Researcher: The target is a dinitrogenase iron-molybdenum cofactor biosynthesis domain-containing protein from Candidatus Heimdallarchaeota: MNYAVHVDNNNELNSLVGQHFGHVPYYAIWDDEADSLEIIENRSDHKGGVGLPMEFLATKCDVVLVKGAGARAVSLGEQLGLQVYMGANGTLKDTISFFKDGKLHKASKDDGCKH

The starting antibody Fv, numbered sequentially along each chain, is: VH: QVQLQQSGADLVRPGASVKLSCTASGFTGALKDIHWVKQRPEQGLEWIGRIYLGDGDTKYAPKFQDKATLTADTSSNTAYLQLSSLTSEDTAVYYCGRNKALESWGQGTTLTVSS VL: DIVMTQSQKLMSTSVGDRVSITCKASQIVDGYVAWYQQKPGQSPKPLIYLADIRATGVPDRFTGSGSGTDFTLTINNVQSDDLADYFCLQTYETPLTFGAGTKLELK

The two are predicted to dock like this:
Amino acid sequence: MNYAVHVDNNNELNSLVGQHFGHVPYYAIWDDEADSLEIIENRSDHKGGVGLPMEFLATKCDVVLVKGAGARAVSLGEQLGLQVYMGANGTLKDTISFFKDGKLHKASKDDGCKH
Amino acid sequence: QVQLQQSGADLVRPGASVKLSCTASGFTGALKDIHWVKQRPEQGLEWIGRIYLGDGDTKYAPKFQDKATLTADTSSNTAYLQLSSLTSEDTAVYYCGRNKALESWGQGTTLTVSS
Amino acid sequence: DIVMTQSQKLMSTSVGDRVSITCKASQIVDGYVAWYQQKPGQSPKPLIYLADIRATGVPDRFTGSGSGTDFTLTINNVQSDDLADYFCLQTYETPLTFGAGTKLELK
Repeated sequence: MNYAVHVDNNNELNSLVGQHFGHVPYYAIWDDEADSLEIIENRSDHKGGVGLPMEFLATKCDVVLVKGAGARAVSLGEQLGLQVYMGANGTLKDTISFFKDGKLHKASKDDGCKH
Repeated sequence: QVQLQQSGADLVRPGASVKLSCTASGFTGALKDIHWVKQRPEQGLEWIGRIYLGDGDTKYAPKFQDKATLTADTSSNTAYLQLSSLTSEDTAVYYCGRNKALESWGQGTTLTVSS
Repeated sequence: DIVMTQSQKLMSTSVGDRVSITCKASQIVDGYVAWYQQKPGQSPKPLIYLADIRATGVPDRFTGSGSGTDFTLTINNVQSDDLADYFCLQTYETPLTFGAGTKLELK
């Protein structure tokens, strides 16, 4: 799976998680199967609004690890096939570790299955 | 850009079965859910169902439960729609779409059922 | 199943006009409505997600609004390129269900 984390800088695993998932200069794309990391520019934030970041991310990854996100952003991400987890913090390395340890919380609704 | 390439037009006889394909490219990560839609000029657009490629989980609209079978090959990012016991009512254009938001659509496959 | 009703099947308009296309759900869908444009011989193209979020590349003259059961796609300053069918989709629950569509034509 490919995972995205919103980061303030391009410093590999030491990149810092930004405050707002849509208003960051970069996204870190981590492929857990290949154990590879690519930090890409955020091409989504020039208009603001949560829809543009999640549309961009839906073409880059399967899972988004965020510090926080509003309900509409989470809903759009899920509609676009993304899994959204909250509680990203510290460095990219910290956040990946938190996710692997089950310390992040999956945001909101069912995983694409509505009852 | 995400691209969904569907199999070509098909002409089949009543009572036969057909298997339509939809192959995705132009994204990073997994092809998760693929939705199928039937379009007839006078009946509009009808959602057939969707499949999650990761685990093969399916959901069908009730009217297609006994008509359609969804399968997938995750290694090739390809989803399949099999239609059985074809009648003239199955003559339509069939689309695949990516995710619940249907943000990407295939070009459509025209199926003609004729004796 | 949730029924999505587009009460107008055909709307005639002129370039420069404002057109509103409506879609009514048979039950509350919490704003889980998308809008699509389809031109003859083409695949549908997304316009609006979640009632009011414009898809990337869609001109600002297309806006979505509504909540609960009543949803509207508004096209401001209609262009000749806007000649198409427009339909809504509820994405609140399966089976996903489409409106029957509204054809927009120019006078």

Where is the site?

Modeller: Heavy-chain CDR-H1 lies along target T59 to D62, and CDR-H3 meets target A58, Q79 and L80. The light chain covers the target helix bearing R72, S75 and L76. Every structure and outcome here is a computed prediction, not a laboratory measurement. Each variant is built on and compared with the reference, the best design so far.

Researcher: What happens with heavy-chain T to Y at position 28, plus light-chain Y to E at position 49 and L to P at position 50?

Modeller: The modelled interaction gets much weaker, with no reliable pose. Heavy-chain T28 originally touches target T59 and K60, and both light-chain residues cover target L76. Losing that hydrophobic cover may contribute.

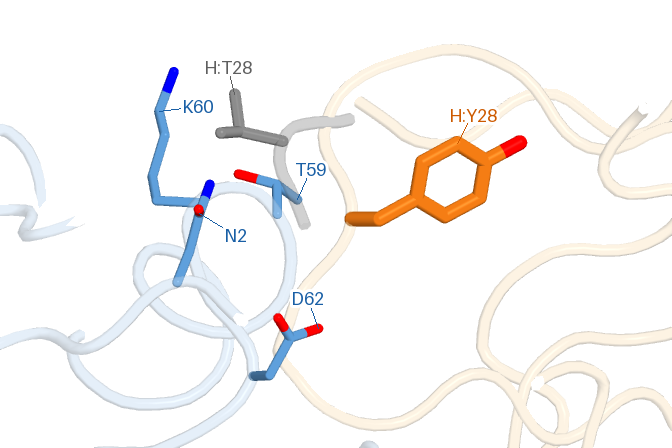
Heavy-chain T to Y at position 28, overlaid near target T59 and K60, with the old side chain gray, the new orange and target residues blue. Dashes in these pictures mark polar contacts in a single prediction; the discussion ignores those that don't recur across predictions.

Researcher: And heavy-chain F to W at position 27 and E to V at position 103, with light-chain Y to T at position 32?

Modeller: A much weaker modelled interaction results. The original residues rest against target T59, L80 and S75 respectively, but the variant's placement is too uncertain to show what replaces those contacts.

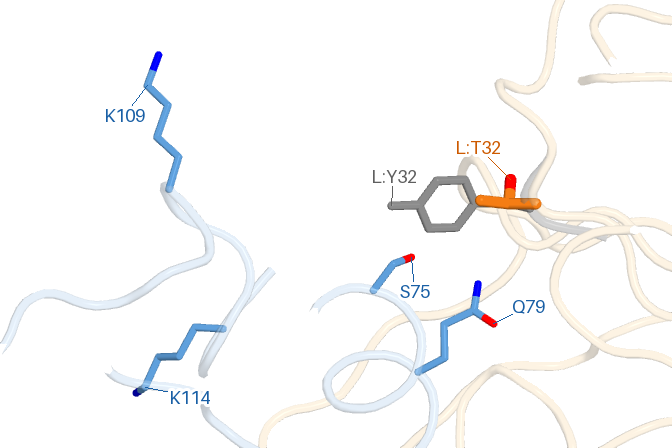
Light-chain Y to T at position 32, near target S75, Q79 and K109.

Researcher: What about heavy-chain A to T at position 30, L to K at position 31 and D to S at position 55?

Modeller: The modelled interaction gets much stronger, making this the reference. The pose shifts, and heavy-chain K31, unlike the leucine, lies against target M1 and D62, hydrogen-bonding to D62 through its backbone. Lysine plausibly suits that acidic neighbor. Heavy-chain T30 keeps its backbone bond, K32 gains a bond to target C61, and heavy-chain S55 makes no lasting contact.

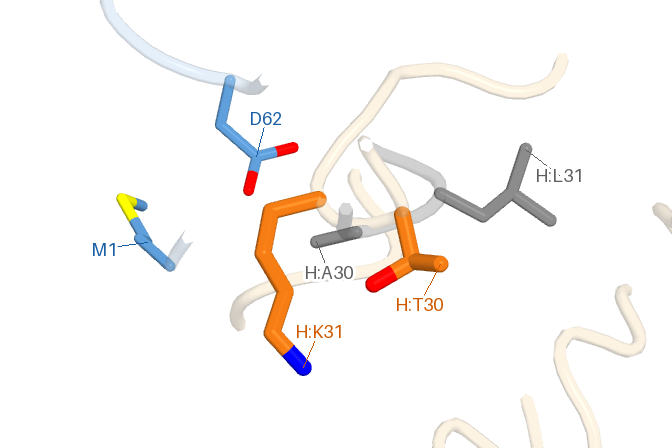
Heavy-chain L to K at position 31 and A to T at position 30, near target M1 and D62.

Researcher: Take heavy-chain N to E at position 99, with light-chain L to S at position 50 and I to A at position 53.

Modeller: That greatly weakens the modelled interaction, leaving the pose unresolved. In the reference, heavy-chain N99 bonds to target L80's backbone, while the two light-chain residues cover the helix. Smaller side chains probably cover it poorly.

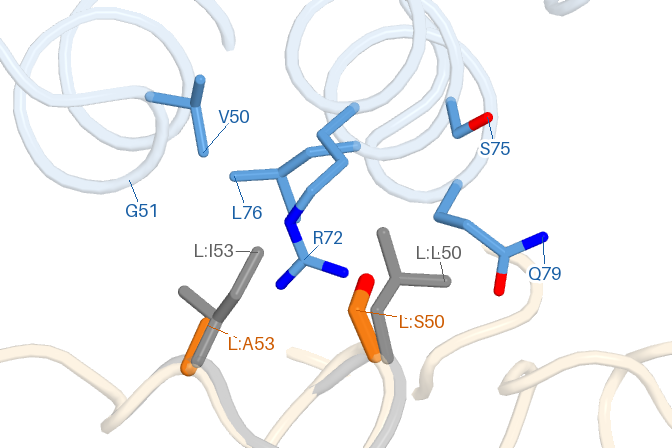
Light-chain L to S at position 50 and I to A at position 53, overlaid near target R72 and L76.

Researcher: How about heavy-chain T to Q at position 28, with light-chain G to D at position 31 and T to D at position 94?

Modeller: The modelled interaction is stronger, and this variant becomes the reference. Light-chain D31 forms a salt bridge with target R72 where glycine offers nothing, a likely contributor. Heavy-chain Q28 keeps the backbone bond to target T59 but loses threonine's side-chain bonds. Light-chain position 94 remains unengaged.

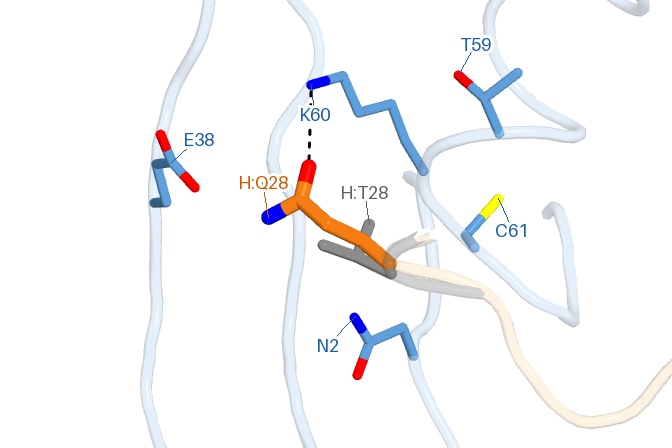
Heavy-chain T to Q at position 28, near target T59 and K60.

Researcher: And heavy-chain Q to T at position 28, T to P at position 30 and K to F at position 31?

Modeller: Here the modelled interaction gets weaker. The backbone bonds these positions make to target T59 and D62 disappear, and heavy-chain F31 finds no stable partner. Proline lacks a backbone NH, which may matter.

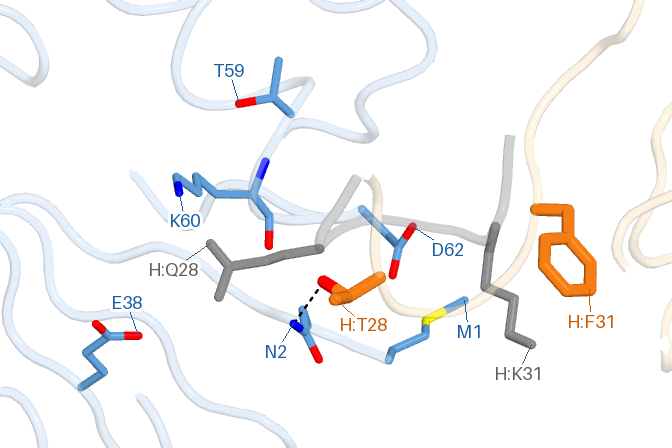
Heavy-chain Q to T at position 28 and K to F at position 31, near target M1, T59 and D62.

Researcher: Suppose heavy-chain Q to T at position 28 and T to P at position 30 accompany S to D at position 55 instead.

Modeller: Again the modelled interaction is weaker. Heavy-chain T28 disengages, and P30 trades its bond to target D62 for packing against target K60 and C61. Threonine bonds well in earlier references, so proline is the likelier cause.

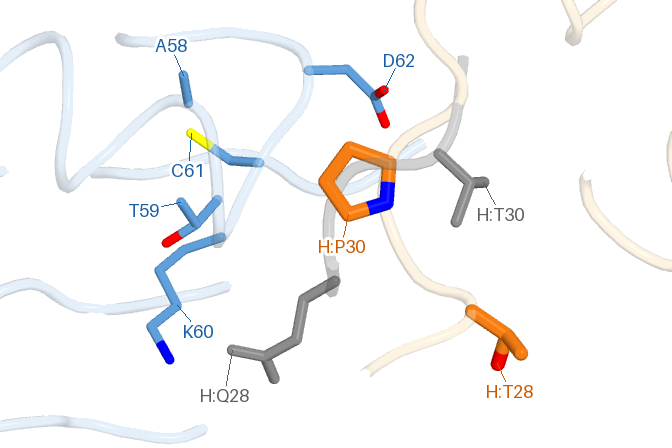
Heavy-chain Q to T at position 28 and T to P at position 30, overlaid near target K60 and D62.

Researcher: What of heavy-chain T to N at position 30 and N to Y at position 99, with light-chain T to S at position 91?

Modeller: The modelled interaction becomes far weaker. Heavy-chain Y99 bonds to target A58's backbone instead of L80's, and heavy-chain K32 leaves target G81. The other edited positions keep their bonds, suggesting that tyrosine's bulk is the difficulty.

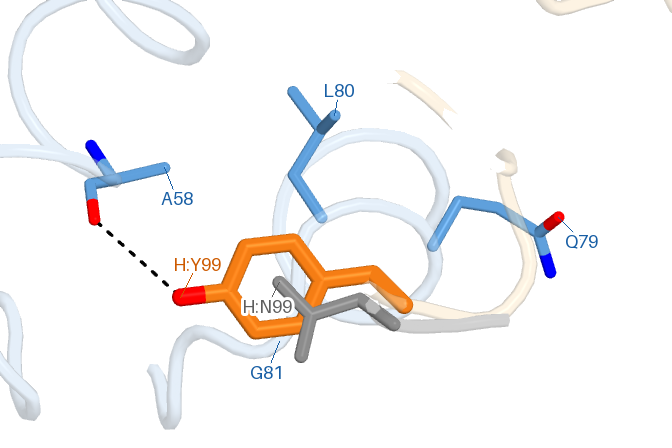
Heavy-chain N to Y at position 99, near target A58, L80 and G81.

Researcher: And heavy-chain T to Y at position 30 and N to Y at position 99, with light-chain Y to E at position 32?

Modeller: They give a much weaker modelled interaction and no dependable pose. Glutamate removes the ring that meets target S75, Q79 and K109, though either new tyrosine could also interfere.

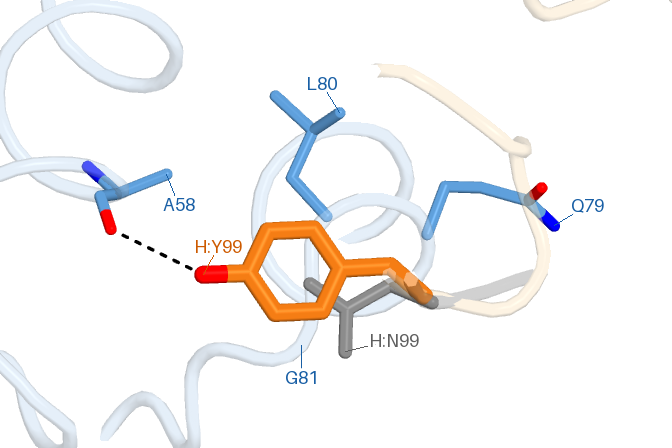
Heavy-chain N to Y at position 99, near target Q79 and L80.

Researcher: Consider heavy-chain F to L at position 27 and A to I at position 101, with light-chain R to G at position 54.

Modeller: The modelled interaction weakens. Heavy-chain I101 keeps its packing but loses the backbone bond to target Q79, perhaps through crowding. Heavy-chain L27 only grazes target T59, and light-chain G54 gives up a marginal contact with target E55.

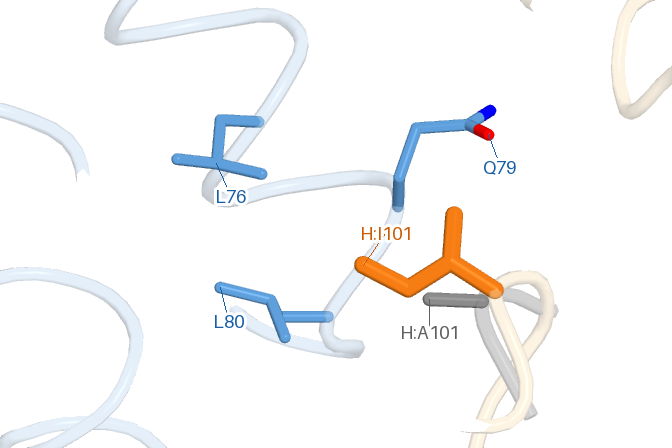
Heavy-chain A to I at position 101, near target Q79 and L80.

Researcher: What follows heavy-chain Q to L at position 28 and K to E at position 100, with light-chain I to N at position 53?

Modeller: A far weaker modelled interaction, with uncertain placement. In the reference, the heavy-chain pair make backbone bonds to target T59 and Q79. Light-chain I53 lies against target V50, R72 and L76, which may suit polar asparagine less.

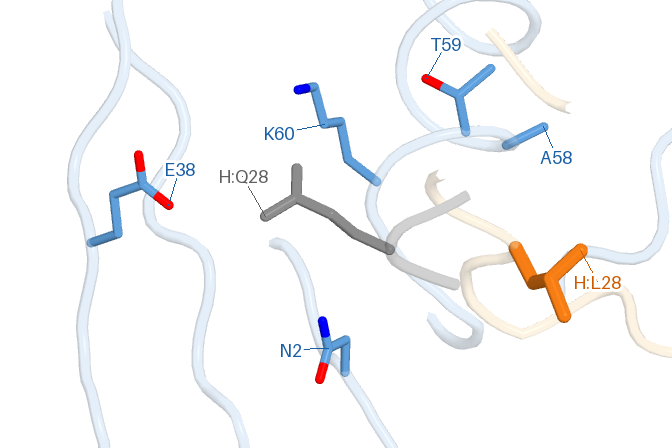
Heavy-chain Q to L at position 28, overlaid near target T59 and K60.

Researcher: And heavy-chain G to D at position 29, with light-chain Y to W at position 32 and L to N at position 50?

Modeller: The modelled interaction gets much weaker. Light-chain W32 additionally reaches target E78, and light-chain N50 swaps some packing for hydrogen bonds. Heavy-chain Q28 and T30 lose their backbone bonds, however, possibly because the loop needs glycine's flexibility.

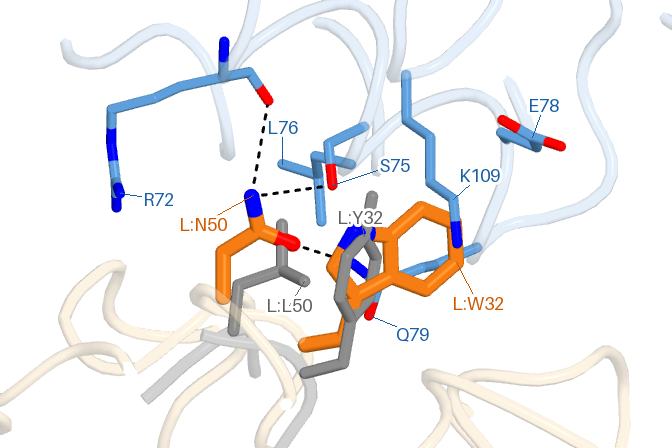
Light-chain L to N at position 50 and Y to W at position 32, near target S75 and Q79.

Researcher: How about heavy-chain Q to H at position 28 and G to M at position 29, with light-chain T to H at position 56?

Modeller: These make the modelled interaction weaker. Heavy-chain H28 adds bonds to target N2 and D62, but heavy-chain T30 and K31 lose theirs, again perhaps for want of glycine. Light-chain H56 loses the side-chain bond to target E55.

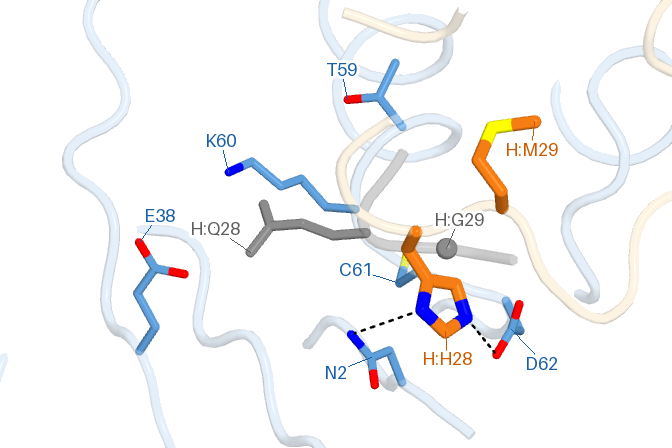
Heavy-chain Q to H at position 28 and G to M at position 29, near target N2 and D62.

Researcher: Take light-chain Y to L at position 32, Y to W at position 49 and T to L at position 91.

Modeller: The modelled interaction is far weaker. Light-chain W49 gains a bond to target E55, but the leucines lack the hydroxyls that bond to target S75 and Q79, which probably costs more.

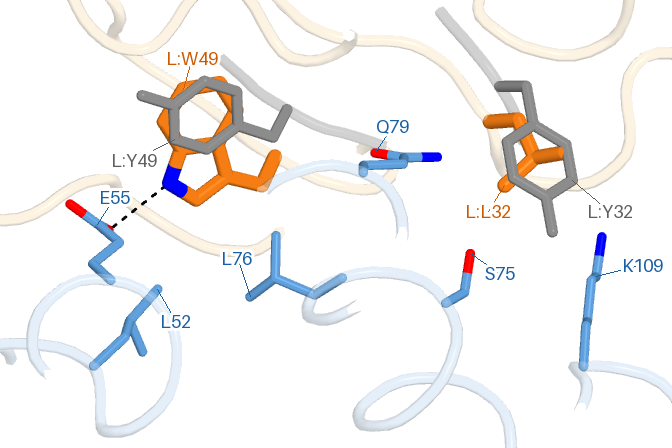
Light-chain Y to W at position 49 and Y to L at position 32, near target E55, S75 and Q79.

Researcher: And heavy-chain R to M at position 98, with light-chain R to Y at position 54 and T to R at position 91?

Modeller: That weakens the modelled interaction. Methionine cannot donate arginine's hydrogen bond to target A58, and salt bridges to target D62 and K109 vanish elsewhere, all plausible costs. Light-chain R91 still bonds to target Q79, while light-chain Y54 stays peripheral.

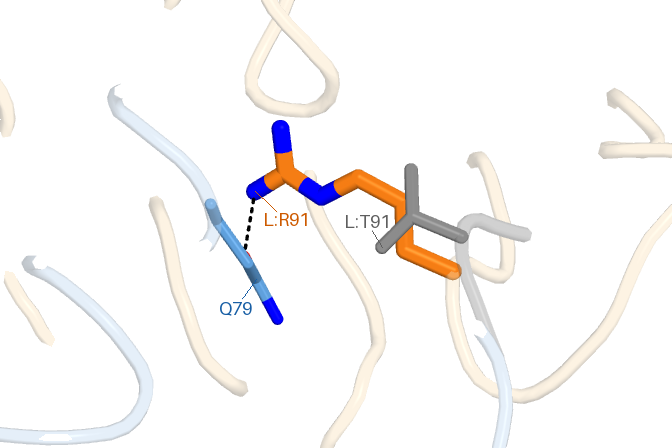
Light-chain T to R at position 91, near target Q79.

Researcher: Which design comes out best?

Modeller: The one carrying heavy-chain Q28, T30, K31 and S55 with light-chain D31 and D94. Its interface is confidently predicted, and its modelled interaction is much stronger than the starting design's: VH: QVQLQQSGADLVRPGASVKLSCTASGFQGTKKDIHWVKQRPEQGLEWIGRIYLGSGDTKYAPKFQDKATLTADTSSNTAYLQLSSLTSEDTAVYYCGRNKALESWGQGTTLTVSS VL: DIVMTQSQKLMSTSVGDRVSITCKASQIVDDYVAWYQQKPGQSPKPLIYLADIRATGVPDRFTGSGSGTDFTLTINNVQSDDLADYFCLQTYEDPLTFGAGTKLELK

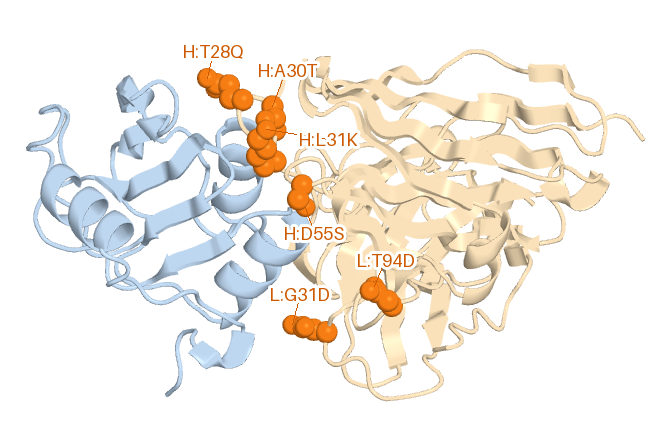
The final complex, target pale blue and binder pale orange, with side chains that differ from the start as orange spheres.

Researcher: What does this target want from a binder?

Modeller: The edits come in groups, so individual preferences are inferences. The predictions favor a CDR-H1 whose backbone bonds to target T59 and D62, with flexible heavy-chain G29, basic K31 and K32, and no proline at position 30. Around target A58, Q79 and L80, they favor hydrogen-bonding heavy-chain R98, compact N99 and small A101.

Along the target helix, they favor aromatic light-chain Y32 and Y49, hydrophobic L50 and I53, and acidic D31 and D52 facing target R72. Light-chain T56 and T91 supply hydroxyls for target E55 and Q79. They disfavor bulk at heavy-chain positions 99 and 101, small or polar replacements in the hydrophobic cover, and new contacts gained at the expense of backbone hydrogen bonds.